Side-chain swaps in a minibinder against diaminobutyrate--2-oxoglutarate aminotransferase

The binder covers a surface made of a long loop, rich in aromatic and polar side chains, and the helices on either side of it. This surface belongs to diaminobutyrate--2-oxoglutarate aminotransferase from unclassified Porticoccaceae, and the sequence shown may be one domain of the protein. The binder has 63 residues in three helices. All structures and changes in binding described here are computed, and none has been checked by measurement.

Target: MSPKYSGKLDVIVGTFCSEFEYAFKTTLVGGGEEPLYVPSGQSNRYAKIIFKDDYLASALHEIAHWCIAGSDRRAQMDYGYWYNPDGRTAQQQNAFLAAEIKPQALEWMFSVACQEGFIISVDNLMGDKKSGSTNAFATALVEQTTLWCSSTSIPPRGLQFLRALQCHFGIDASLSEHYDLRQLTRVI

Starting binder: MSEEERIKIRQIAYMAVAYVEAQGLGDVTDEEERAVIRVLENREDKSDDSLFKKALKLLEERR

Modelled complex:
């Protein structure tokens, strides 16, 4: 079978396919202008996780969100979190960041496991331009990854994918020394 | 109700759940989240902030 994607991205998509496609009737595909989850329905027997273009970071981000999402959320079409770059109040922005802690912590662990850099997705902090919210979010990511390194509380699909990546790349992403606040502050 | 509006309501409910859990107020069950969604779907004022504040109020009242 000819690879659909080049390099490491093909490995990521192939790993997702091997671990989940048949079991969860879900395909991972690139080429989206925007990320999108499309549940199965009359016109498509398999749900689709669509990542942006051929961007590896987008693929990992969408996989992480899919791993965190509950069954009710996977039954519905999803364009990601609601987005208003100029309209979020501080409280709404804090809620957005709270909702991103687990998915981005998992994305960070996936990134480590496949030897990729991780960049926080804090998109549109226009209502709060202080580094304080970004620093608090970065601290929460370190705390979340540290917790998952020291316990078995990683959501089951996330753990399954993480282990598959670790096996392929020979990296132990469960070592807490990978997850350092200094690696995250460069986004500020 | 449009599909886009339904998606927005689910996203707002999920963010309210994440906020409540991040405040240490306890885990929110799938059933609680569904109940919040049903209330938001029935609101007359569908502005983002109105929906979000209503979701927070419902979740916090159970704590």
């Amino acid at each position: 079978m000819s690879p659909k994607y080049s390099g490491k991205l093909d490995v990521i998509v192939g790993t997702f396919c091997s671990e989940f496609e048949y079991a969860f009737k879900t395909t991972l595909v690139g080429g989206g202008e925007e990320p999108l989850y499309v549940p199965s329905g009359q016109s498509n027997r398999y749900a689709k996780i669509i990542f942006k273009d051929d961007y590896l970071a987008s693929a990992l981000h969408e996989i992480a969100h899919w791993c965190i999402a509950g069954s009710d959320r996977r039954a519905q079409m999803d364009y990601g979190y609601w987005y208003n770059p100029d309209g979020r109040t501080a409280q709404q922005q804090n809620a957005f960041l709270a909702a991103e802690i687990k998915p981005q912590a998992l994305e960070w662990m996936f990134s480590v496991a496949c030897q990729e850099g991780f960049i926080i997705s804090v998109d549109n902090l226009m209502g709060d331009k202080k580094s304080g919210s970004t620093n608090a979010f970065a601290t929460a990511l370190v705390e979340q990854t540290t917790l998952w390194c020291s316990s078995t509380s990683i959501p089951p699909r996330g753990l399954q994918f993480l282990r598959a990546l670790q096996c392929h790349f020979g990296i132990d992403a469960s070592l807490s020394e990978h997850y350092d606040l200094r690696q995250l502050t460069r986004v500020i | 109700m449009s599909e886009e509006e339904r998606i927005k309501i689910r996203q707002i409910a999920y963010m309210a759940v994440a906020y409540v859990e991040a405040q240490g107020l306890g885990d929110v069950t799938d059933e609680e989240e569904r109940a919040v969604i049903r209330v938001l779907e029935n609101r007359e004022d569908k502005s983002d902030d109105s929906l979000f504040k209503k979701a927070l109020k419902l979740l916090e009242e159970r704590r």

At the start, binder helix 1 lies across target loop residues Q76, Y79 and W82 and reaches the target helix carrying A95, F96 and A99. Helix 2 sits by target D72, and helix 3 by target Q91 and Q92. Each round makes one or more swaps in the incumbent, the best design so far, and is judged against it.

Round 1. Q11Y/Y14I is predicted to weaken binding. In the incumbent, these helix 1 positions rest against target W82 (binder Q11) and target R73 and A99 (binder Y14). The variant has no dependable placement on the target, so its contacts cannot be read. Either the bulkier ring at 11 or the lost ring at 14 could be responsible, and both swaps are dropped.

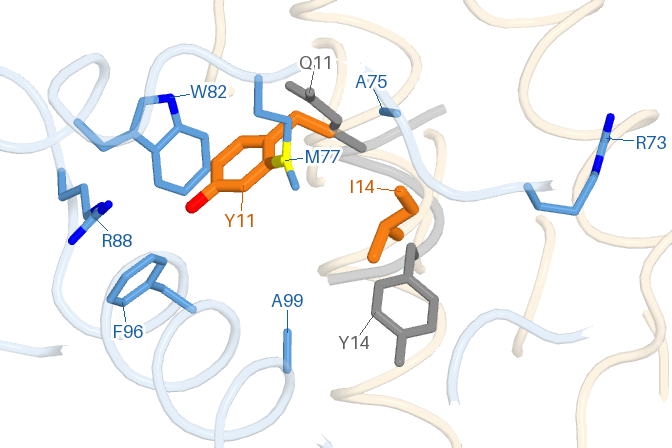
Q11Y/Y14I near target R73, W82 and A99, with old side chains in gray, new ones in orange and target residues in blue. In every panel, a dashed line is a polar contact in that particular model; the text follows the consensus of the predictions, so the two can differ.

Round 2. Y14R on its own comes out behind in the prediction. It replaces the ring lying against target R73 and A99 with a flexible, positive side chain. Repulsion from R73 is conceivable, but the modelled complex is too uncertain to show a cause. The starting design remains the incumbent.

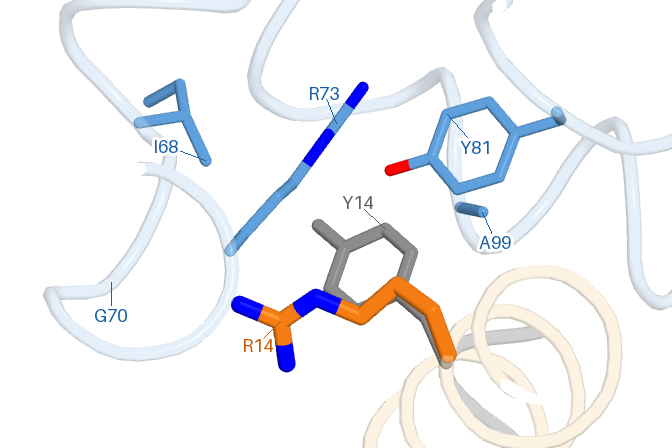
Y14R with target R73, Y81 and A99.

Round 3. With E4K/D48S, predicted binding is improved. Binder E4 has no lasting contact, whereas K4 lies against target Y79. In helix 3, D48 only grazes target Q92, while S48 meets target Y83. Binder R10 also gains a hydrogen bond to target Q76. Removing acidic side chains may suit a loop that carries its own D78 and D86, though neither swap can be credited alone. Both are carried forward.

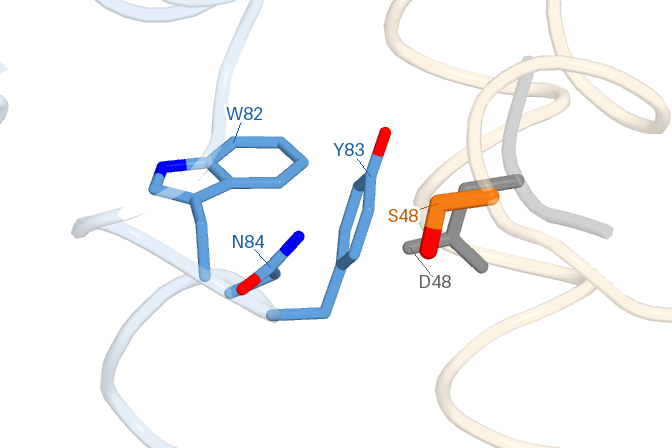
D48S with target W82, Y83 and N84.

Round 4. R10L is predicted to weaken binding sharply. Binder R10, in helix 1, leans on target Q76 and hydrogen-bonds to it. Leucine is shorter and its side chain cannot form such a bond, which may be why no clear binding arrangement emerges. R10 stays.

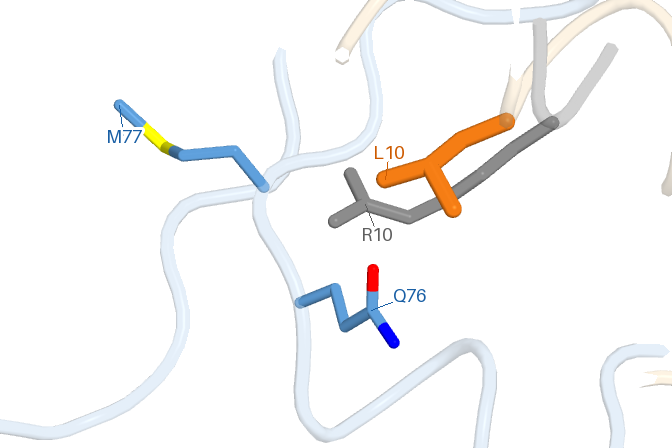
R10L with target Q76 and M77.

Round 5. Y19K/R34G comes out far behind in the prediction. The pair removes the helix 1 ring that covers target Q91, N94 and A95, along with the helix 2 salt bridge to target D72. Glycine may also loosen its helix. The variant cannot be placed reliably, and the loss cannot be divided between the swaps. Neither is kept.

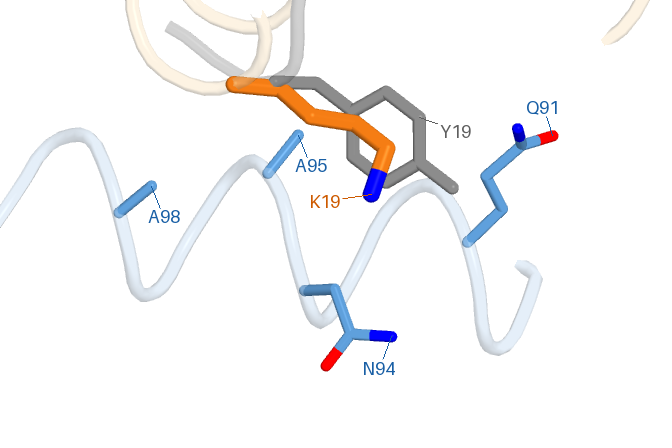
Y19K with target Q91, N94, A95 and A98.

Round 6. After E3M, predicted binding is essentially unchanged. Binder E3, near the start of helix 1, touches target M77, but M3 finds no consistent partner despite being more hydrophobic. The hydrogen bond from binder R10 to target Q76 also disappears, suggesting that neither contact is decisive by itself. The incumbent stands.

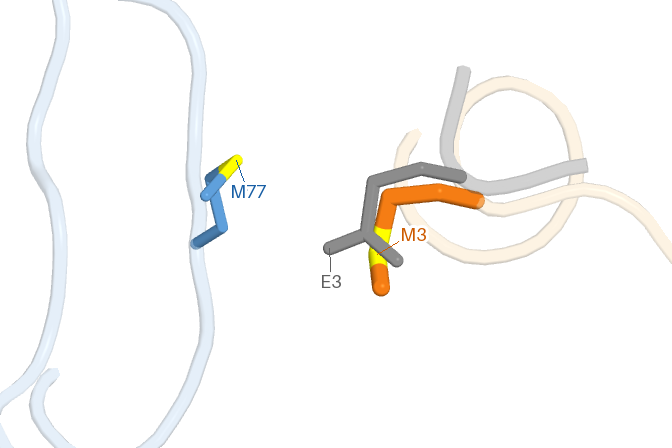
E3M beside target M77.

Round 7. D49H greatly reduces predicted binding. Binder D49, in helix 3, hydrogen-bonds to target Q92, whereas the larger histidine only brushes that residue. A new hydrogen bond between binder Y19 and target Q91 does not compensate. The short carboxylate seems the better partner for the Q92 amide, and it is retained.

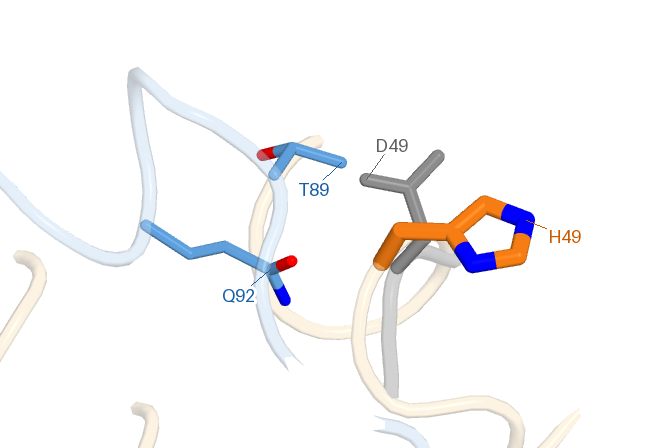
D49H with target T89 and Q92.

Round 8. For Q11S/Y14L, predicted binding is much reduced. In the present incumbent, binder Q11 rests on target W82 and hydrogen-bonds to D78 and the backbone of Y81 and Y83. Binder Y14 contacts target R73, W82 and A99. Serine is probably too short to reach the same polar partners, and leucine offers less surface than tyrosine. With no trustworthy complex and both positions changed, these remain guesses. The pair is discarded.

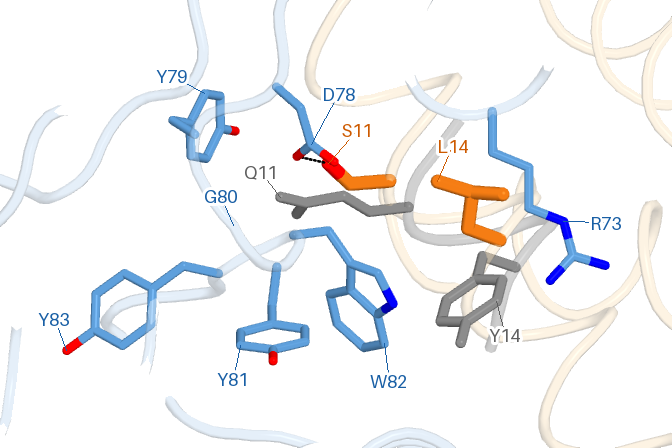
Q11S/Y14L with target R73, D78, Y81, W82 and Y83.

Round 9. D49N comes out far behind in the prediction. Asparagine is nearly the shape of aspartate, yet it loses the hydrogen bond to target Q92 and only skims Q92 and T89. Binder S48 gains a hydrogen bond to target N84, while binder R34 loses its packing against target D72. Taken with D49H, this suggests that position 49 needs the charged hydrogen-bond acceptor itself, so D49 stays.

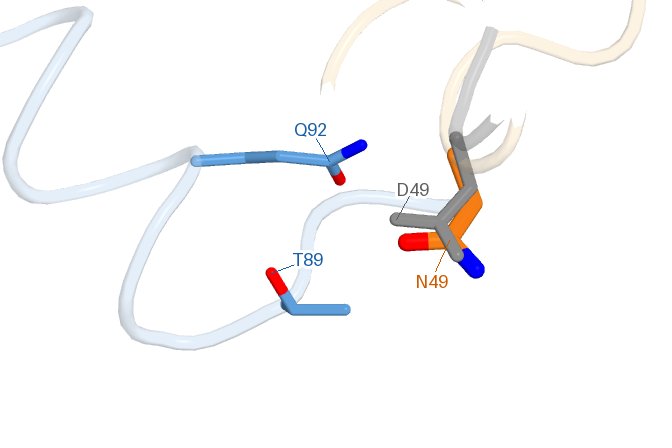
D49N with target T89 and Q92.

Round 10. I7R/Y19F is predicted to weaken binding severely. Binder I7, in helix 1, nestles against target M77, D78 and Y79, and arginine puts a long, charged chain in place of that compact hydrocarbon. Phenylalanine keeps the ring that faces target Q91, N94 and A95 and drops only the hydroxyl. I7R is the more drastic change, but the pair does not isolate it and the new contacts are uncertain. Both are dropped.

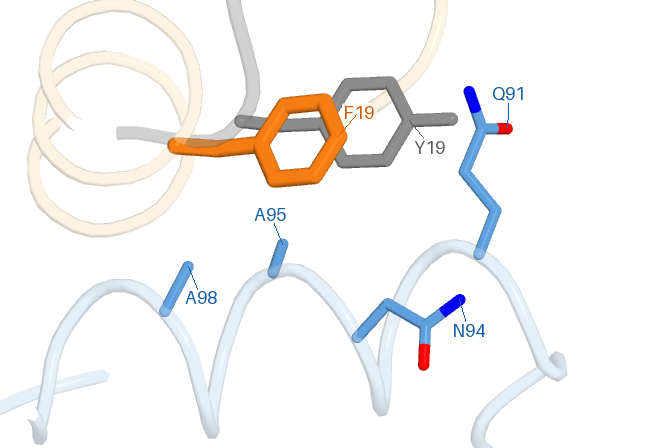
Y19F with target Q91, N94, A95 and A98.

Round 11. F52A brings a large reduction in predicted binding. The ring of binder F52 extends from helix 3 over target Q91, Q92 and A95. Alanine leaves only a methyl group, and the model no longer settles on a bound position. The ring probably supplies close packing against this target helix and may support the binder's own fold as well. F52 is retained.

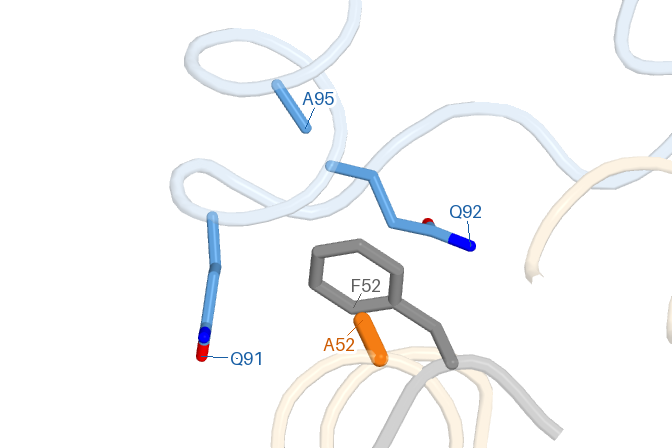
F52A with target Q91, Q92 and A95.

Round 12. K4L/K8I comes out behind in the prediction. On helix 1, I8 keeps the contact that K8 makes with target Y83, but L4 loses the hold of K4 on target Y79. Binder I7 also draws away from target D78, and binder R34 packs less well against target D72. Lysine's reach and charge may suit this aromatic, acidic loop better than branched hydrocarbons do. Both lysines stay.

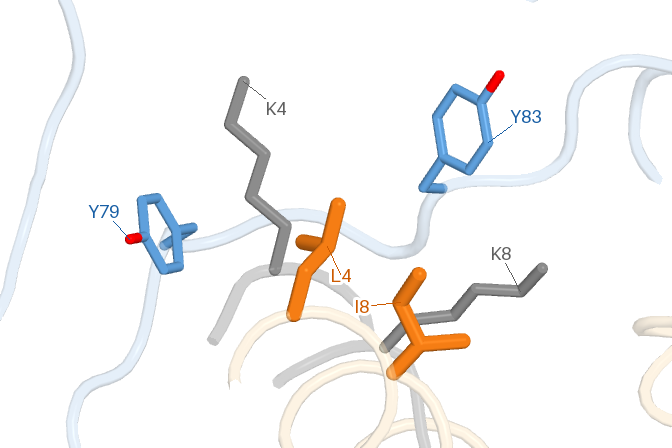
K4L/K8I with target Y79 and Y83.

Round 13. Y14R, now made on the incumbent carrying E4K/D48S, comes out ahead in the prediction. Binder R14 keeps the tyrosine's contacts with target R73 and W82, gives up A99 and forms a salt bridge with target D78. That bridge plausibly outweighs the nearby positive charge of R73. Binder K4 also reaches target Y83, and binder S48 hydrogen-bonds to target D86 through both side chain and backbone. The same swap lost in round 2, so its value depends on the background; perhaps E4K/D48S seats the binder so that R14 can reach D78. Y14R is carried forward.

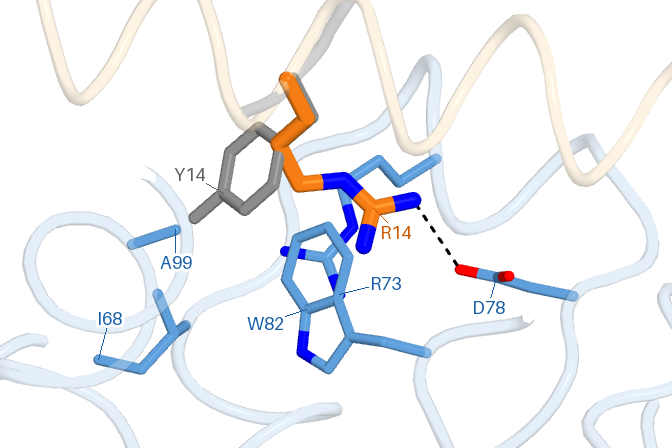
Y14R with target R73, D78, W82 and A99.

Round 14. E3Q/D30E is predicted to strengthen binding. Binder Q3 touches target M77, as E3 does. In helix 2, D30 merely sits near the like charge of target D72. E30 is still near that charge, but it also lies against D72 and hydrogen-bonds to the backbone of target S71 and D72. The extra methylene probably provides the reach, although removing the charge at position 3 may contribute. Both swaps join the incumbent.

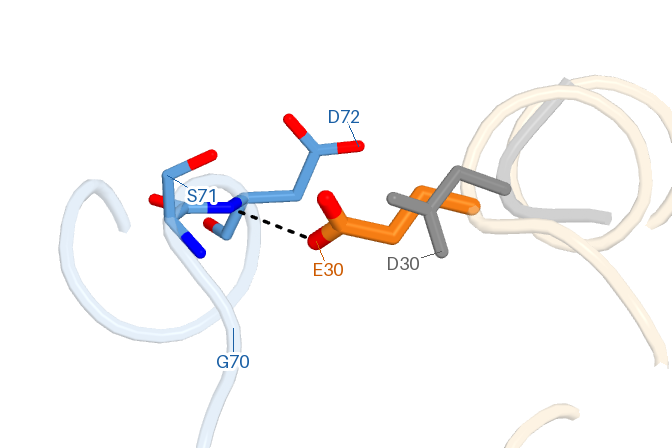
D30E with target G70, S71 and D72.

Round 15. With M15L, predicted binding is strongly reduced. Binder M15, in helix 1, fits among target W82, A95 and F96. Leucine keeps A95 and F96 but trades W82 for Y81, and the binder shifts. Binder I12 now meets target W82 and binder Q11 finds new contacts at target Y79 and Y81, while binder Q3 loses target M77 and binder K4 loses target Y79 and Y83. This spot appears to need methionine's flexible, unbranched shape as well as its hydrophobicity. M15 stays.

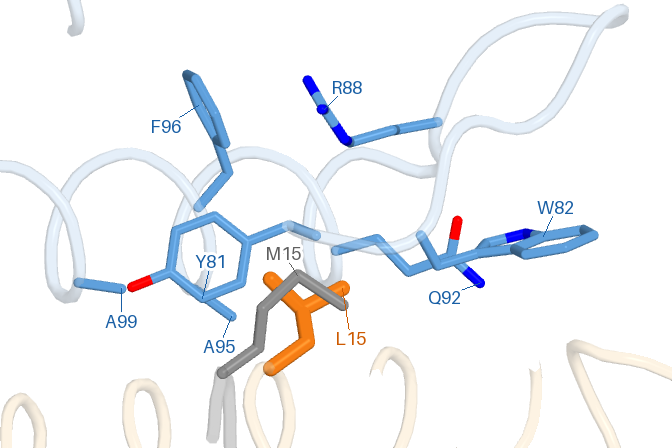
M15L with target Y81, W82, A95 and F96.

Round 16. Y19L leaves predicted binding about level. Binder L19 still covers target N94 and A95 but no longer reaches Q91, and binder E30 picks up a contact with target G70. A ring therefore seems optional here, which hints that R34G and I7R matter in rounds 5 and 10 without establishing it. The incumbent keeps Y19.

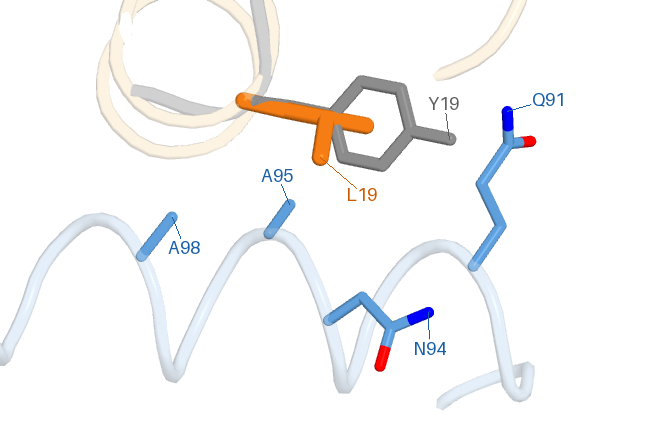
Y19L with target Q91, N94, A95 and A98.

Round 17. I7L comes out far behind in the prediction. Of target M77, D78 and Y79, which all touch binder I7, leucine keeps only Y79. The contact of binder K4 with target Y79 is lost too, as are the salt bridge from binder K8 to target D86 and the hydrogen bond from binder Q11 to target D78. Isoleucine branches closer to the backbone, and that shape may hold the loop in register with helix 1. I7 stays.

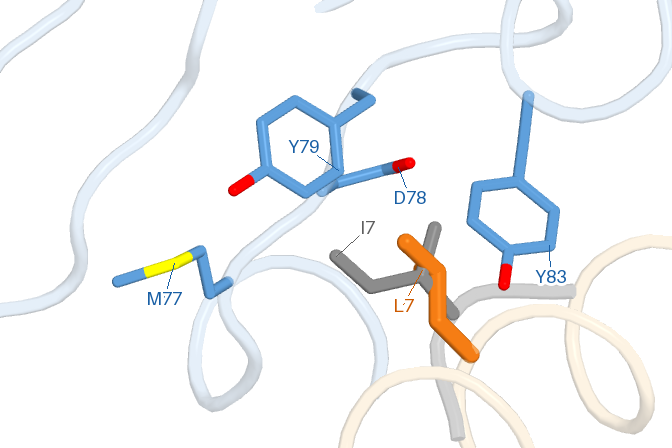
I7L with target M77, D78, Y79 and Y83.

The best design overall is the incumbent from round 14, carrying E3Q/E4K/Y14R/D30E/D48S. It comes out far ahead of the start in the prediction, and its modelled interface is well defined.

Final binder: MSQKERIKIRQIARMAVAYVEAQGLGDVTEEEERAVIRVLENREDKSSDSLFKKALKLLEERR

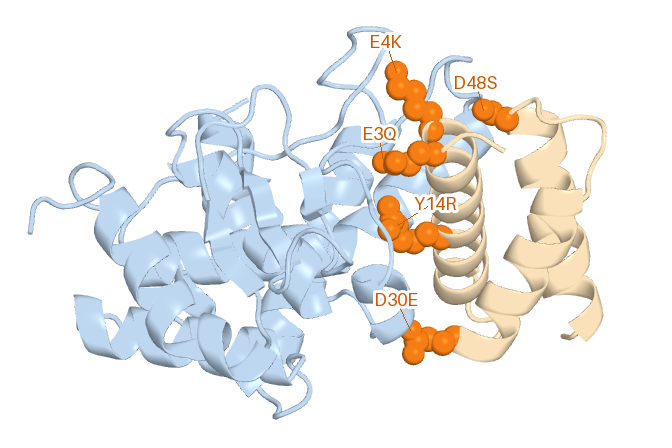
The final complex, with the target in pale blue, the binder in pale orange and side chains that differ from the start as orange spheres.

Against this target, the predictions favor closely fitted hydrophobic side chains: isoleucine at binder position 7 against target M77 to Y79, methionine at 15 among target W82, A95 and F96, and phenylalanine at 52 over target Q91, Q92 and A95. They also favor arginine at 10 beside target Q76 and aspartate at 49 for target Q92. Arginine at 14, bridging to target D78, is favored only in the background containing E4K/D48S.

Evidence from paired swaps is less specific, but supports binder K4, K8, Q11 and S48 along the target loop, and binder E30 and R34 at target D72. Positions 3 and 19 tolerate methionine and leucine, respectively. The predictions argue against shrinking F52, replacing D49 with asparagine or histidine, and putting leucine at 7, 10 or 15. Even a swap that looks conservative can carry a large predicted cost on this surface.